# Reading a nanobody interface on an amidohydrolase domain protein

The target is an Amidohydrolase 3 domain-containing protein from a Gemmatimonadaceae bacterium, and the sequence here may be just one of its domains. The site combines a short helix, neighbouring strands and several loops.

Target sequence: MTADVMPVTLVLVNGRIRTGDARRPVADAMIVSGERLALVASSAEVRKFAGADARVIDMRGAKVVAMPDPDGVLRRGARASFAVFAQTDESEKFRMIDGEILVDELS

The binder is a nanobody of 117 residues, numbered sequentially like the target rather than by an antibody scheme.

Starting design: QVQLQESGGGLVQAGGSLRLSCAASGSTLSGYSVGWYRQAPGKQRELVAVIANEATYYADSVKGRFTISRDNAKNTVYLQMDSLRPEDTAVYYCNASRNAFSENGYWGQGTQVTVSS

Backbone model:
């Protein structure tokens, strides 16, 4: 196995996430690795795992909604498919489907 | 470039312990996240534990039984495995990556752990 092509390792912090996971029903950060969520936890926890090469996005208190089903689960192992909506006007600031960024107004 | 070599595997009775080592050469593991993964025959490789600087993560199946640690002076990461169960039987691999939870990076050759009942 080689490391000559690296998928985007993306860290999103300071959001509002309802996980759908009874063990941790609320979180404010995520790590995306490839097509899946690698960690869904607090911003403090997530930042401890961010490497120097990780891209970090501040969600600025925005609401995270699972895609395509808004009632879907956002936990480790789930598909990295979600959208981020600004708290103030609910405009879509970020959308990802299976790890592919389709909308990015947070960077 | 990092080269990784696992060691410490073997045959052990259920309830026993093993300590796996992941020794690095070619470069220091400083600045890398190291993960232990395992793969049983016919199953997908699964994450067991990660150490990144001061943070550790454990899969639910091993929490409380396994401990990951790092010795920077020896350029080695360890997986202490206690209270072993037959379902822990697998080939164990270490991975060193610049980002935690990434499977991109350098892999070792693996070490077999077999837990008999």
């Amino acid at each position: 196995m080689t490391a000559d092509v690296m998928p985007v390792t993306l860290v999103l912090v300071n959001g509002r996430i309802r996980t759908g996971d009874a063990r941790r029903p609320v979180a404010d950060a995520m790590i995306v690795s490839g097509e899946r969520l690698a960690l869904v936890a607090s911003s403090a926890e997530v930042r401890k795992f961010a490497g120097a090469d990780a891209r970090v996005i501040d969600m600025r208190g925005a609401k995270v909604v699972a895609m395509p089903d808004p009632d879907g689960v956002l936990r480790r192992g789930a598909r990295a498919s979600f959208a981020v909506f600004a708290q103030t006007d609910e405009s879509e600031k970020f959308r990802m489907i299976d790890g592919e960024i389709l909308v990015d107004e947070l960077s | 470039q990092v080269q990784l070599q696992e060691s410490g595997g073997g045959l052990v009775q259920a309830g026993g312990s093993l300590r796996l080592s992941c020794a690095a050469s070619g470069s220091t593991l400083s600045g890398y996240s190291v993960g232990w993964y395992r793969q049983a025959p016919g199953k997908q490789r699964e994450l067991v534990a990660v150490i990144a600087n001061e943070a550790t993560y454990y899969a639910d199946s091993v929490k409380g039984r396994f401990t990951i640690s790092r010795d920077n002076a020896k350029n080695t990461v360890y997986l202490q495995m206690d209270s072993l169960r037959p379902e822990d039987t697998a080939v164990y691999y270490c991975n060193a990556s610049r980002n935690a939870f990434s499977e991109n990076g350098y892999w070792g050759q693996g070490t077999q752990v077999t837990v008999s009942s």

Every structure and binding outcome here comes from computation, and none has been measured. Each round is compared with the baseline, the best design up to that point.

## CDR2 and CDR3 at the helix and strands

Does binding rise after A52D in CDR2 and F101L in CDR3?

Prediction: No, it falls steeply. In the starting design, the binder's Ala52 rests on the target's Phe49, while its Phe101 packs against the target's Ile31, Ala38, Leu39 and Phe49. The variant has no reliable placement on the target. A charge beside a hydrophobic ring and a smaller side chain on a broad nonpolar patch could each be responsible.

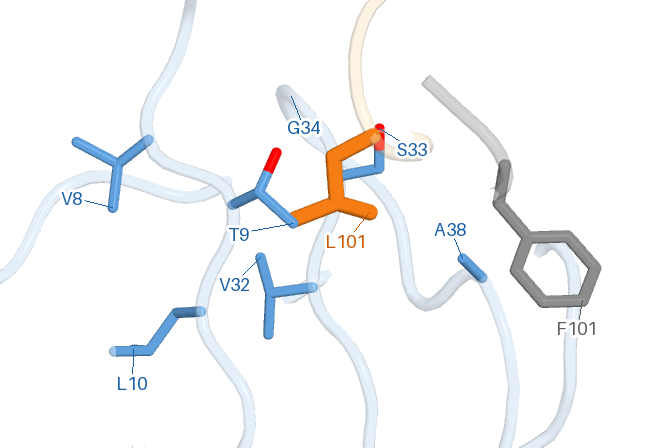
F101L is overlaid on the earlier pose, with the old side chain gray, the new one orange and target residues, including Val8, Val32 and Ala38, blue. Here and below, any dashes link polar atoms that lie close in one sampled model; a bond that most other predictions lack is treated as absent in the text.

If we introduce T56V in CDR2 and N99H in CDR3, should we expect the binder to improve?

Prediction: Yes, improvement is expected, and both mutations enter the baseline. The binder's Val56 only grazes the target's Phe49, as threonine did, and its His99 packs on the target's Thr9, as asparagine did. Valine is less polar and histidine offers a flat ring, but the unchanged contacts do not explain the gain.

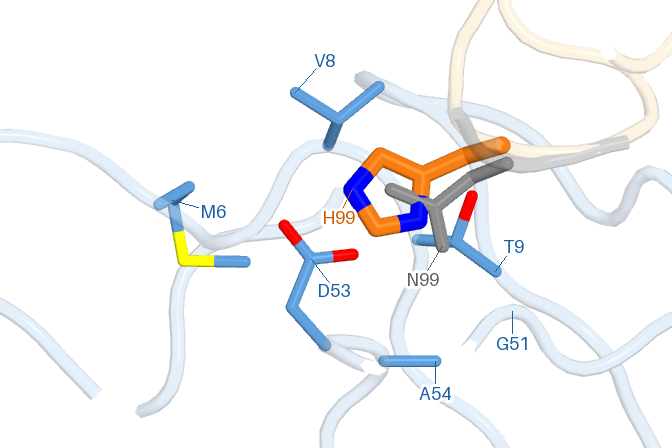
N99H is shown with the target's Met6, Val8, Thr9 and Asp53.

Does pairing Y57D in CDR2 with S102T in CDR3 favour binding or disfavour it?

Prediction: It disfavours binding. The binder's Tyr57 lies against the target's Leu39, Phe49 and Arg76. Aspartate keeps Phe49 and forms a salt bridge with Arg76, but loses Leu39. Binder position 102 moves from brushing the target's Ser33 to packing on its Pro7. Hydrogen bonds appear elsewhere, while the framework's Leu47 and Asp60 lose their packing on the target's Arg76 and Arg23, respectively. The new polar contacts apparently cannot repay the lost packing.

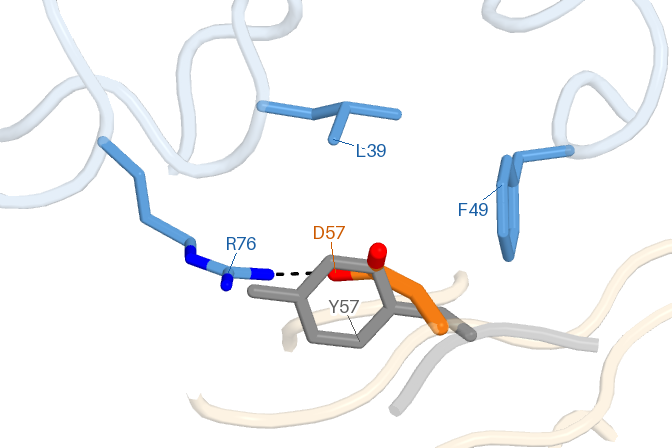
Y57D is shown with the target's Leu39, Phe49 and Arg76.

How should we rate Y57S, F101N and S102T as a change to binding?

Prediction: Very harmful, most likely. Both aromatic rings that the baseline sets against the target's Leu39 and Phe49 become small polar groups, and no dependable complex emerges. Stripping that much hydrophobic surface is a plausible cause, though the change at the binder's lightly engaged Ser102 cannot be separated out.

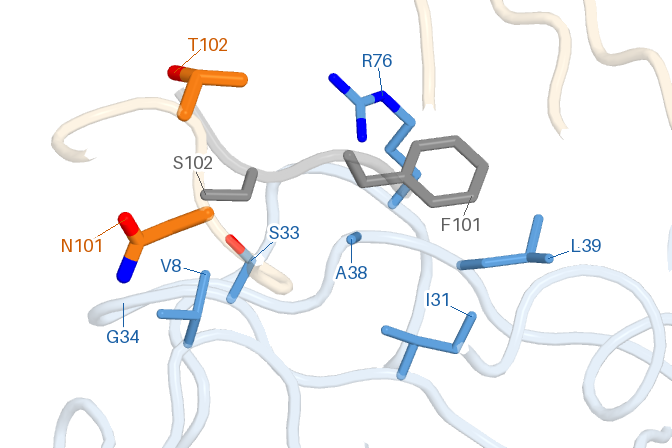
F101N and S102T are overlaid on the earlier pose near the target's Ile31, Ser33, Ala38 and Leu39.

Is the variant with V56S, F101L and S102R worse at binding than the baseline?

Prediction: Yes, far worse. The binder's Val56 and Ser102 make only glancing contacts, with the target's Phe49 and Ser33 respectively, whereas its Phe101 is closely packed. The variant's position is uncertain. Losing the ring is the natural suspect, although a long, charged arginine may also fit poorly.

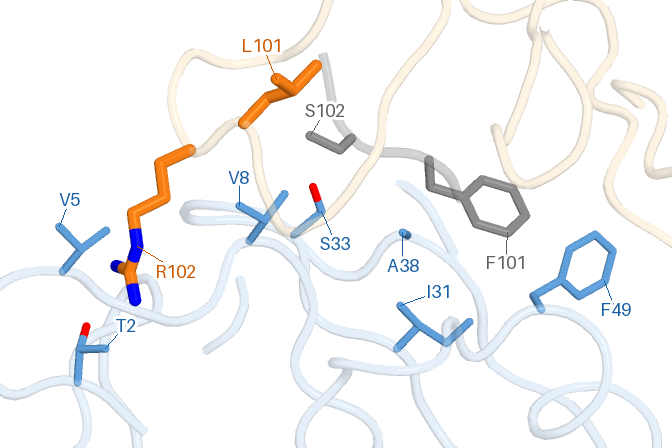
F101L and S102R are overlaid on the earlier pose near the target's Val8, Ile31, Ser33 and Phe49.

Does binding rise after Y57I and H99V?

Prediction: No, it drops sharply, and the binder finds no convincing pose even with its Phe101 intact. Branched aliphatic side chains replace the rings that meet the target's Leu39, Phe49 and Arg76 (Tyr57) and its Thr9 (His99). Hydrophobicity alone seems insufficient, so shape may matter at one or both positions.

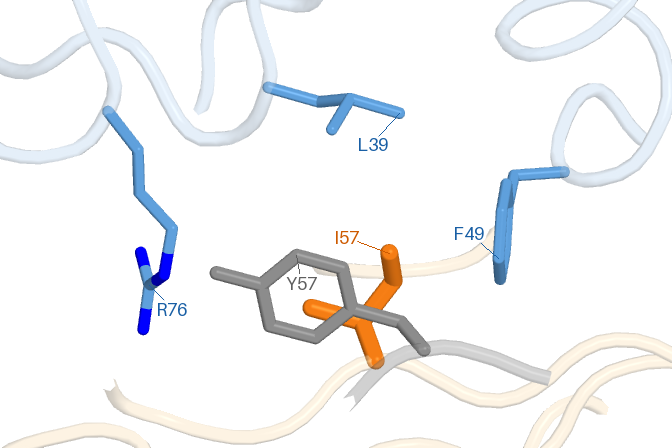
Y57I is shown with the target's Leu39, Phe49 and Arg76.

## CDR3 and the nonpolar patch

Should we expect an improvement from F101M, S102L and N104V, all in CDR3?

Prediction: No, expect a large decline. In the baseline, the binder's Asn104 has no lasting contact and its Ser102 has only a faint one, leaving Phe101 as the main contact changed. The variant cannot be placed with confidence. Flexible methionine may be a poor substitute for a rigid ring, and the other mutations could disturb the loop.

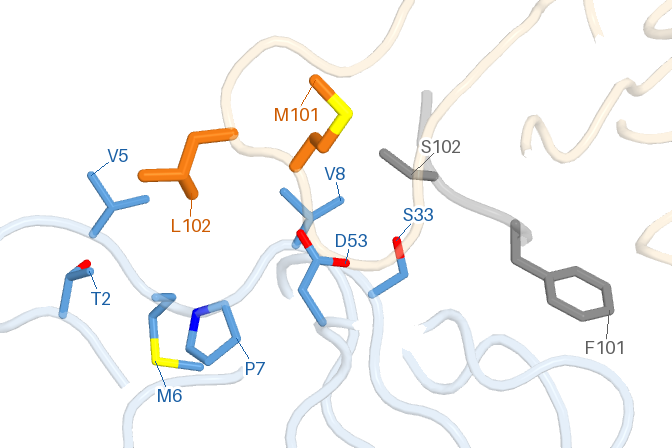
F101M and S102L are overlaid on the earlier pose near the target's Val5, Pro7, Val8 and Ser33.

Do V56I, A100T and F101L together favour binding or disfavour it?

Prediction: They strongly disfavour it. All three binder positions border the target's Phe49 in the baseline: Val56 lightly, Ala100 and Phe101 more closely. No trustworthy pose remains. The larger isoleucine and threonine may crowd the site, and they evidently do not make up for leucine at 101.

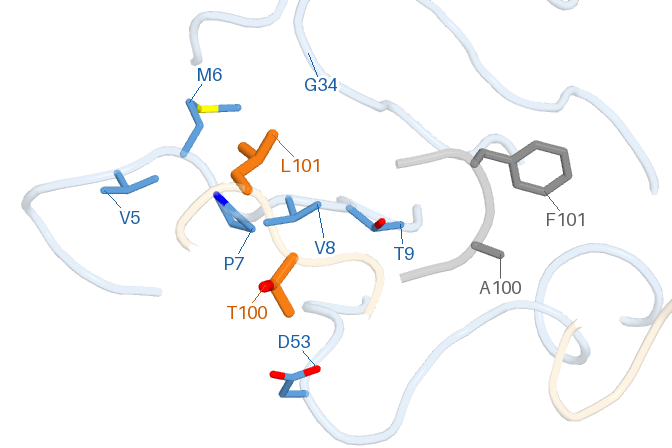
F101L and A100T are overlaid on the earlier pose near the target's Val5, Met6, Val8 and Thr9.

How do A55W in CDR2 and F101N rate for binding?

Prediction: Severely harmful, most likely. The binder's small Ala55 sits against Lys48 and Phe49 on the target's helix, where tryptophan may lack room. Asparagine at 101 meanwhile offers a polar amide to a nonpolar patch. Either could explain why no clear binding arrangement survives.

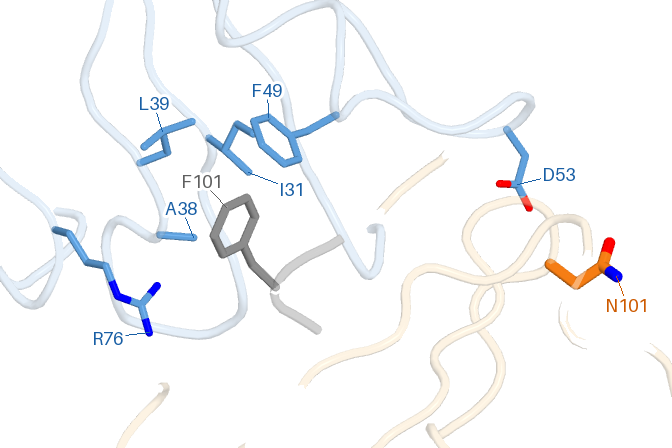
F101N is overlaid on the earlier pose near the target's Ile31, Ala38, Leu39 and Phe49.

Does the variant with F101L and S102D bind worse than the baseline?

Prediction: Yes, much worse. Aspartate adds a charge where the binder's Ser102 skimmed the target's Ser33, and the pose is again unresolved. Leucine at 101 has now fared badly with varied partners. That points to a need for the phenyl ring, although no round changes it alone.

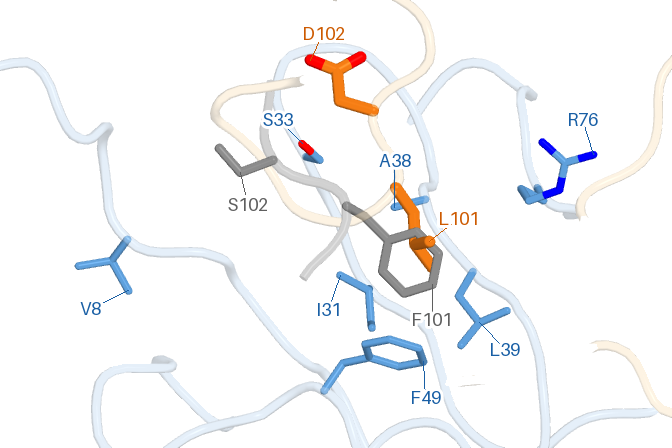
F101L and S102D are shown with the target's Ile31, Ser33, Ala38, Leu39 and Phe49.

## CDR1, CDR2 and the edges of the site

Does binding rise after G31I in CDR1 and V50L in CDR2?

Prediction: Yes, it rises, and this pair joins the baseline. Binder position 31 has no persistent contact before or after, but Leu50 packs on the target's Phe49, which valine only grazed. The binder's Asn53 and Glu54 gain hydrogen bonds to the target backbone at Phe49 and Lys48, respectively. Its Arg98 gains a salt bridge with the target's Asp53, while its Asp60 stops packing on the target's Arg23. A snugger fit of CDR2 on the helix may contribute, but neither mutation is isolated.

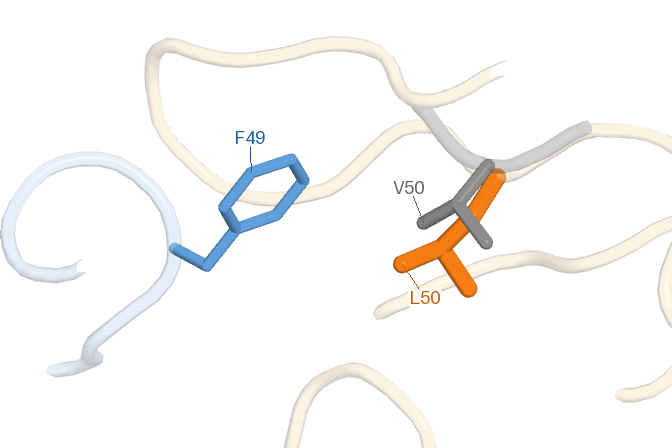
V50L is shown with the target's Phe49.

If we introduce S33G in CDR1, the reversal L50V and N104D in CDR3, should binding improve?

Prediction: Yes, improvement is expected, and all three are carried forward. The pose shifts. The binder's Gly33 brushes the target's Val5, where serine had no steady partner, and Val50 returns to grazing Phe49. Asp104 gives up the asparagine's packing on the target's Met6 and its hydrogen bond to the Pro7 backbone.

Elsewhere, the binder's Ile31 reaches the target's Ala3, its Ala52 meets Val5, and its framework Tyr37 hydrogen-bonds to Arg76. The recent hydrogen bonds from binder Asn53 and Glu54 disappear, as does Tyr57's packing on the target's Arg76. Glycine may make room for the target's N-terminal loop, and leucine at 50 is evidently dispensable in this arrangement.

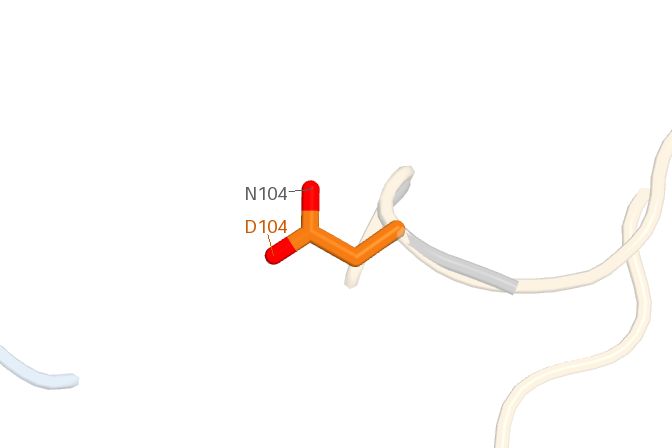
N104D is shown with the old binder overlaid on the new pose and no target residue close enough to draw.

Do V50T and E103W favour binding or disfavour it?

Prediction: They disfavour it heavily. In the baseline, the binder's Glu103 in CDR3 forms a salt bridge with the target's Arg76, and its Val50 lightly touches Phe49. The variant settles into no reliable pose. Replacing the charge partner with a bulky ring is a likely cost, and a hydroxyl beside Phe49 may add to it.

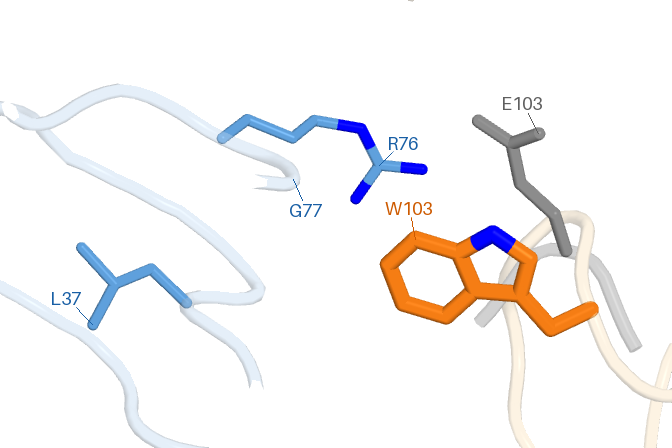
E103W is overlaid on the earlier pose near the target's Leu37, Arg76 and Gly77.

## The N-terminal loop and neighbouring helix

How should we rate N53K in CDR2 and H99A in CDR3 for binding?

Prediction: Harmful, most likely. The binder's Asn53 packs on the target's Val5 and hydrogen-bonds to its backbone, whereas lysine turns to the target's Asp4 for packing and a salt bridge. The binder's His99 now packs on Met6, but alanine only skims Val5 and Met6. Binder Ile31 gains a backbone hydrogen bond with Val5, yet Ala52 and Arg98 lose their packing on that loop. Once more, a new salt bridge seems not to offset a looser fit.

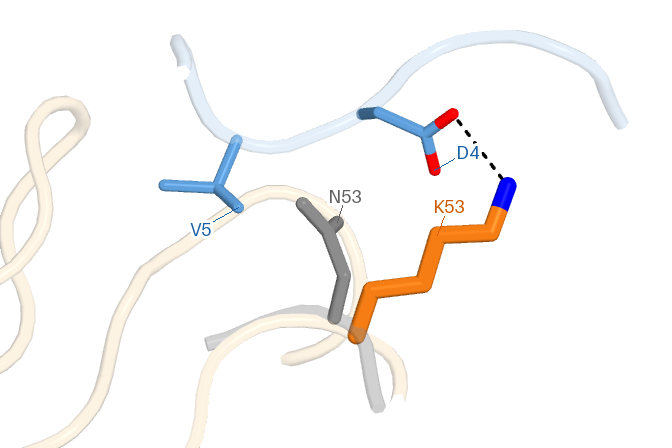
N53K is shown with the target's Asp4 and Val5.

Is the variant with G33Y, A55S and Y57W worse at binding than the baseline?

Prediction: Yes, far worse, and the pose shifts. The binder's Trp57 keeps tyrosine's contacts with the target's Leu39, Glu45 and Phe49 and adds a hydrogen bond to Glu45. Ser55 stays on Phe49 and trades packing on Lys48 for a hydrogen bond to its backbone. Tyr33 lands on Phe49, whereas glycine lay by Val5. Meanwhile the binder's Ile31, Ala52 and Asn53 lose their packing on the target's Ala3 and Val5. Bulk at 33 may displace that loop, outweighing the added hydrogen bonds.

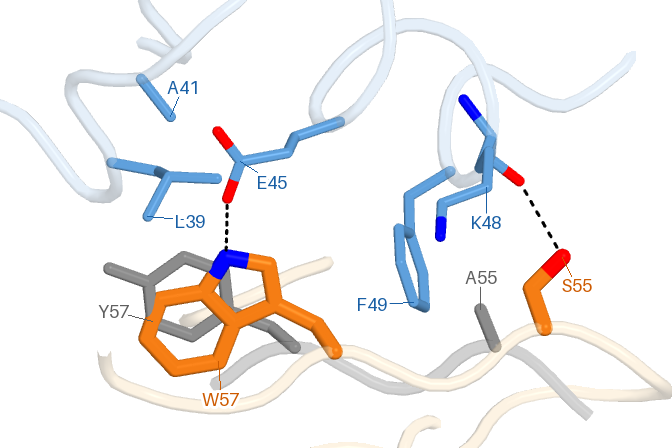
Y57W and A55S are shown with the target's Leu39, Glu45, Lys48 and Phe49.

Does binding rise after G33D and R98T?

Prediction: No, it falls a long way, leaving no credible pose. In the baseline, the binder's Arg98 in CDR3 hydrogen-bonds to the target's Asp4 backbone, packs on Met6 and pairs with it backbone to backbone. Threonine probably lacks the reach for those side-chain contacts. Aspartate at 33 also brings bulk and charge close to the target's Val5 and acidic Asp4.

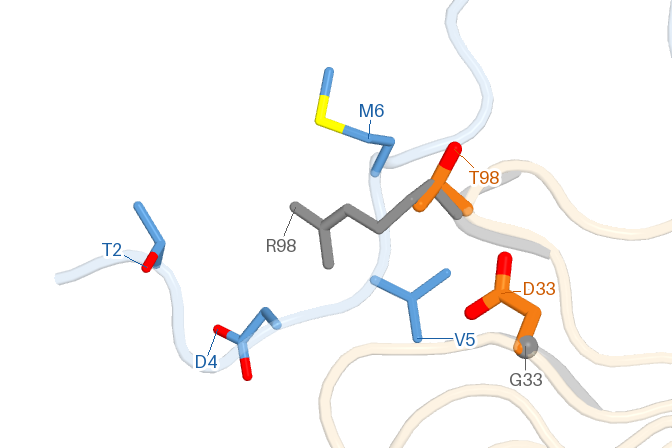
R98T and G33D are overlaid on the earlier pose near the target's Thr2, Asp4, Val5 and Met6.

## What this target wants

The best design overall carries G31I, S33G, T56V, N99H and N104D. It is predicted to bind far better than the start, with a confidently modelled interface.

Final design: QVQLQESGGGLVQAGGSLRLSCAASGSTLSIYGVGWYRQAPGKQRELVAVIANEAVYYADSVKGRFTISRDNAKNTVYLQMDSLRPEDTAVYYCNASRHAFSEDGYWGQGTQVTVSS

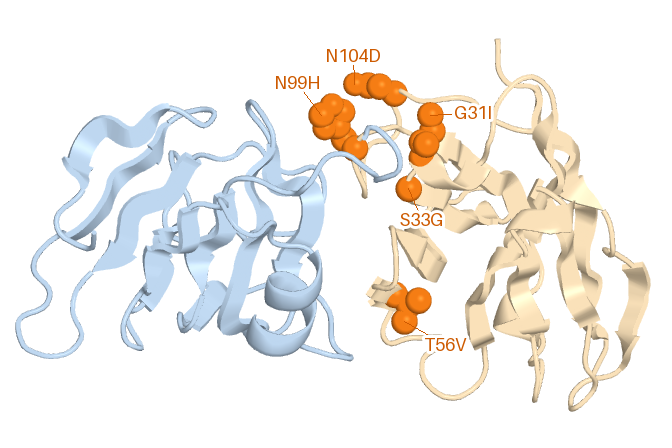
The final complex shows the target in pale blue, the binder in pale orange and the side chains that differ from the start as orange spheres.

The predictions favour aromatic packing at the centre: the binder's Phe101 on the target's Ile31, Ala38, Leu39 and Phe49, and its Tyr57 on Leu39, Glu45 and Phe49. Small alanines at binder positions 52 and 55 sit close against the helix, with valine or leucine tolerated at 50.

Along the target's N-terminal loop, they favour a binder with glycine at 33, nonpolar Ile31, hydrogen-bonding Asn53 and Arg98, and His99 against Met6. The target's Arg76 is met by the binder's acidic Glu103, with Tyr37 and Leu47 from the framework.

The predictions argue against replacing either central ring, adding bulk or charge at binder positions 33, 52 and 55, or trading close packing for an extra salt bridge. Since every round combines mutations, each of these preferences remains an inference.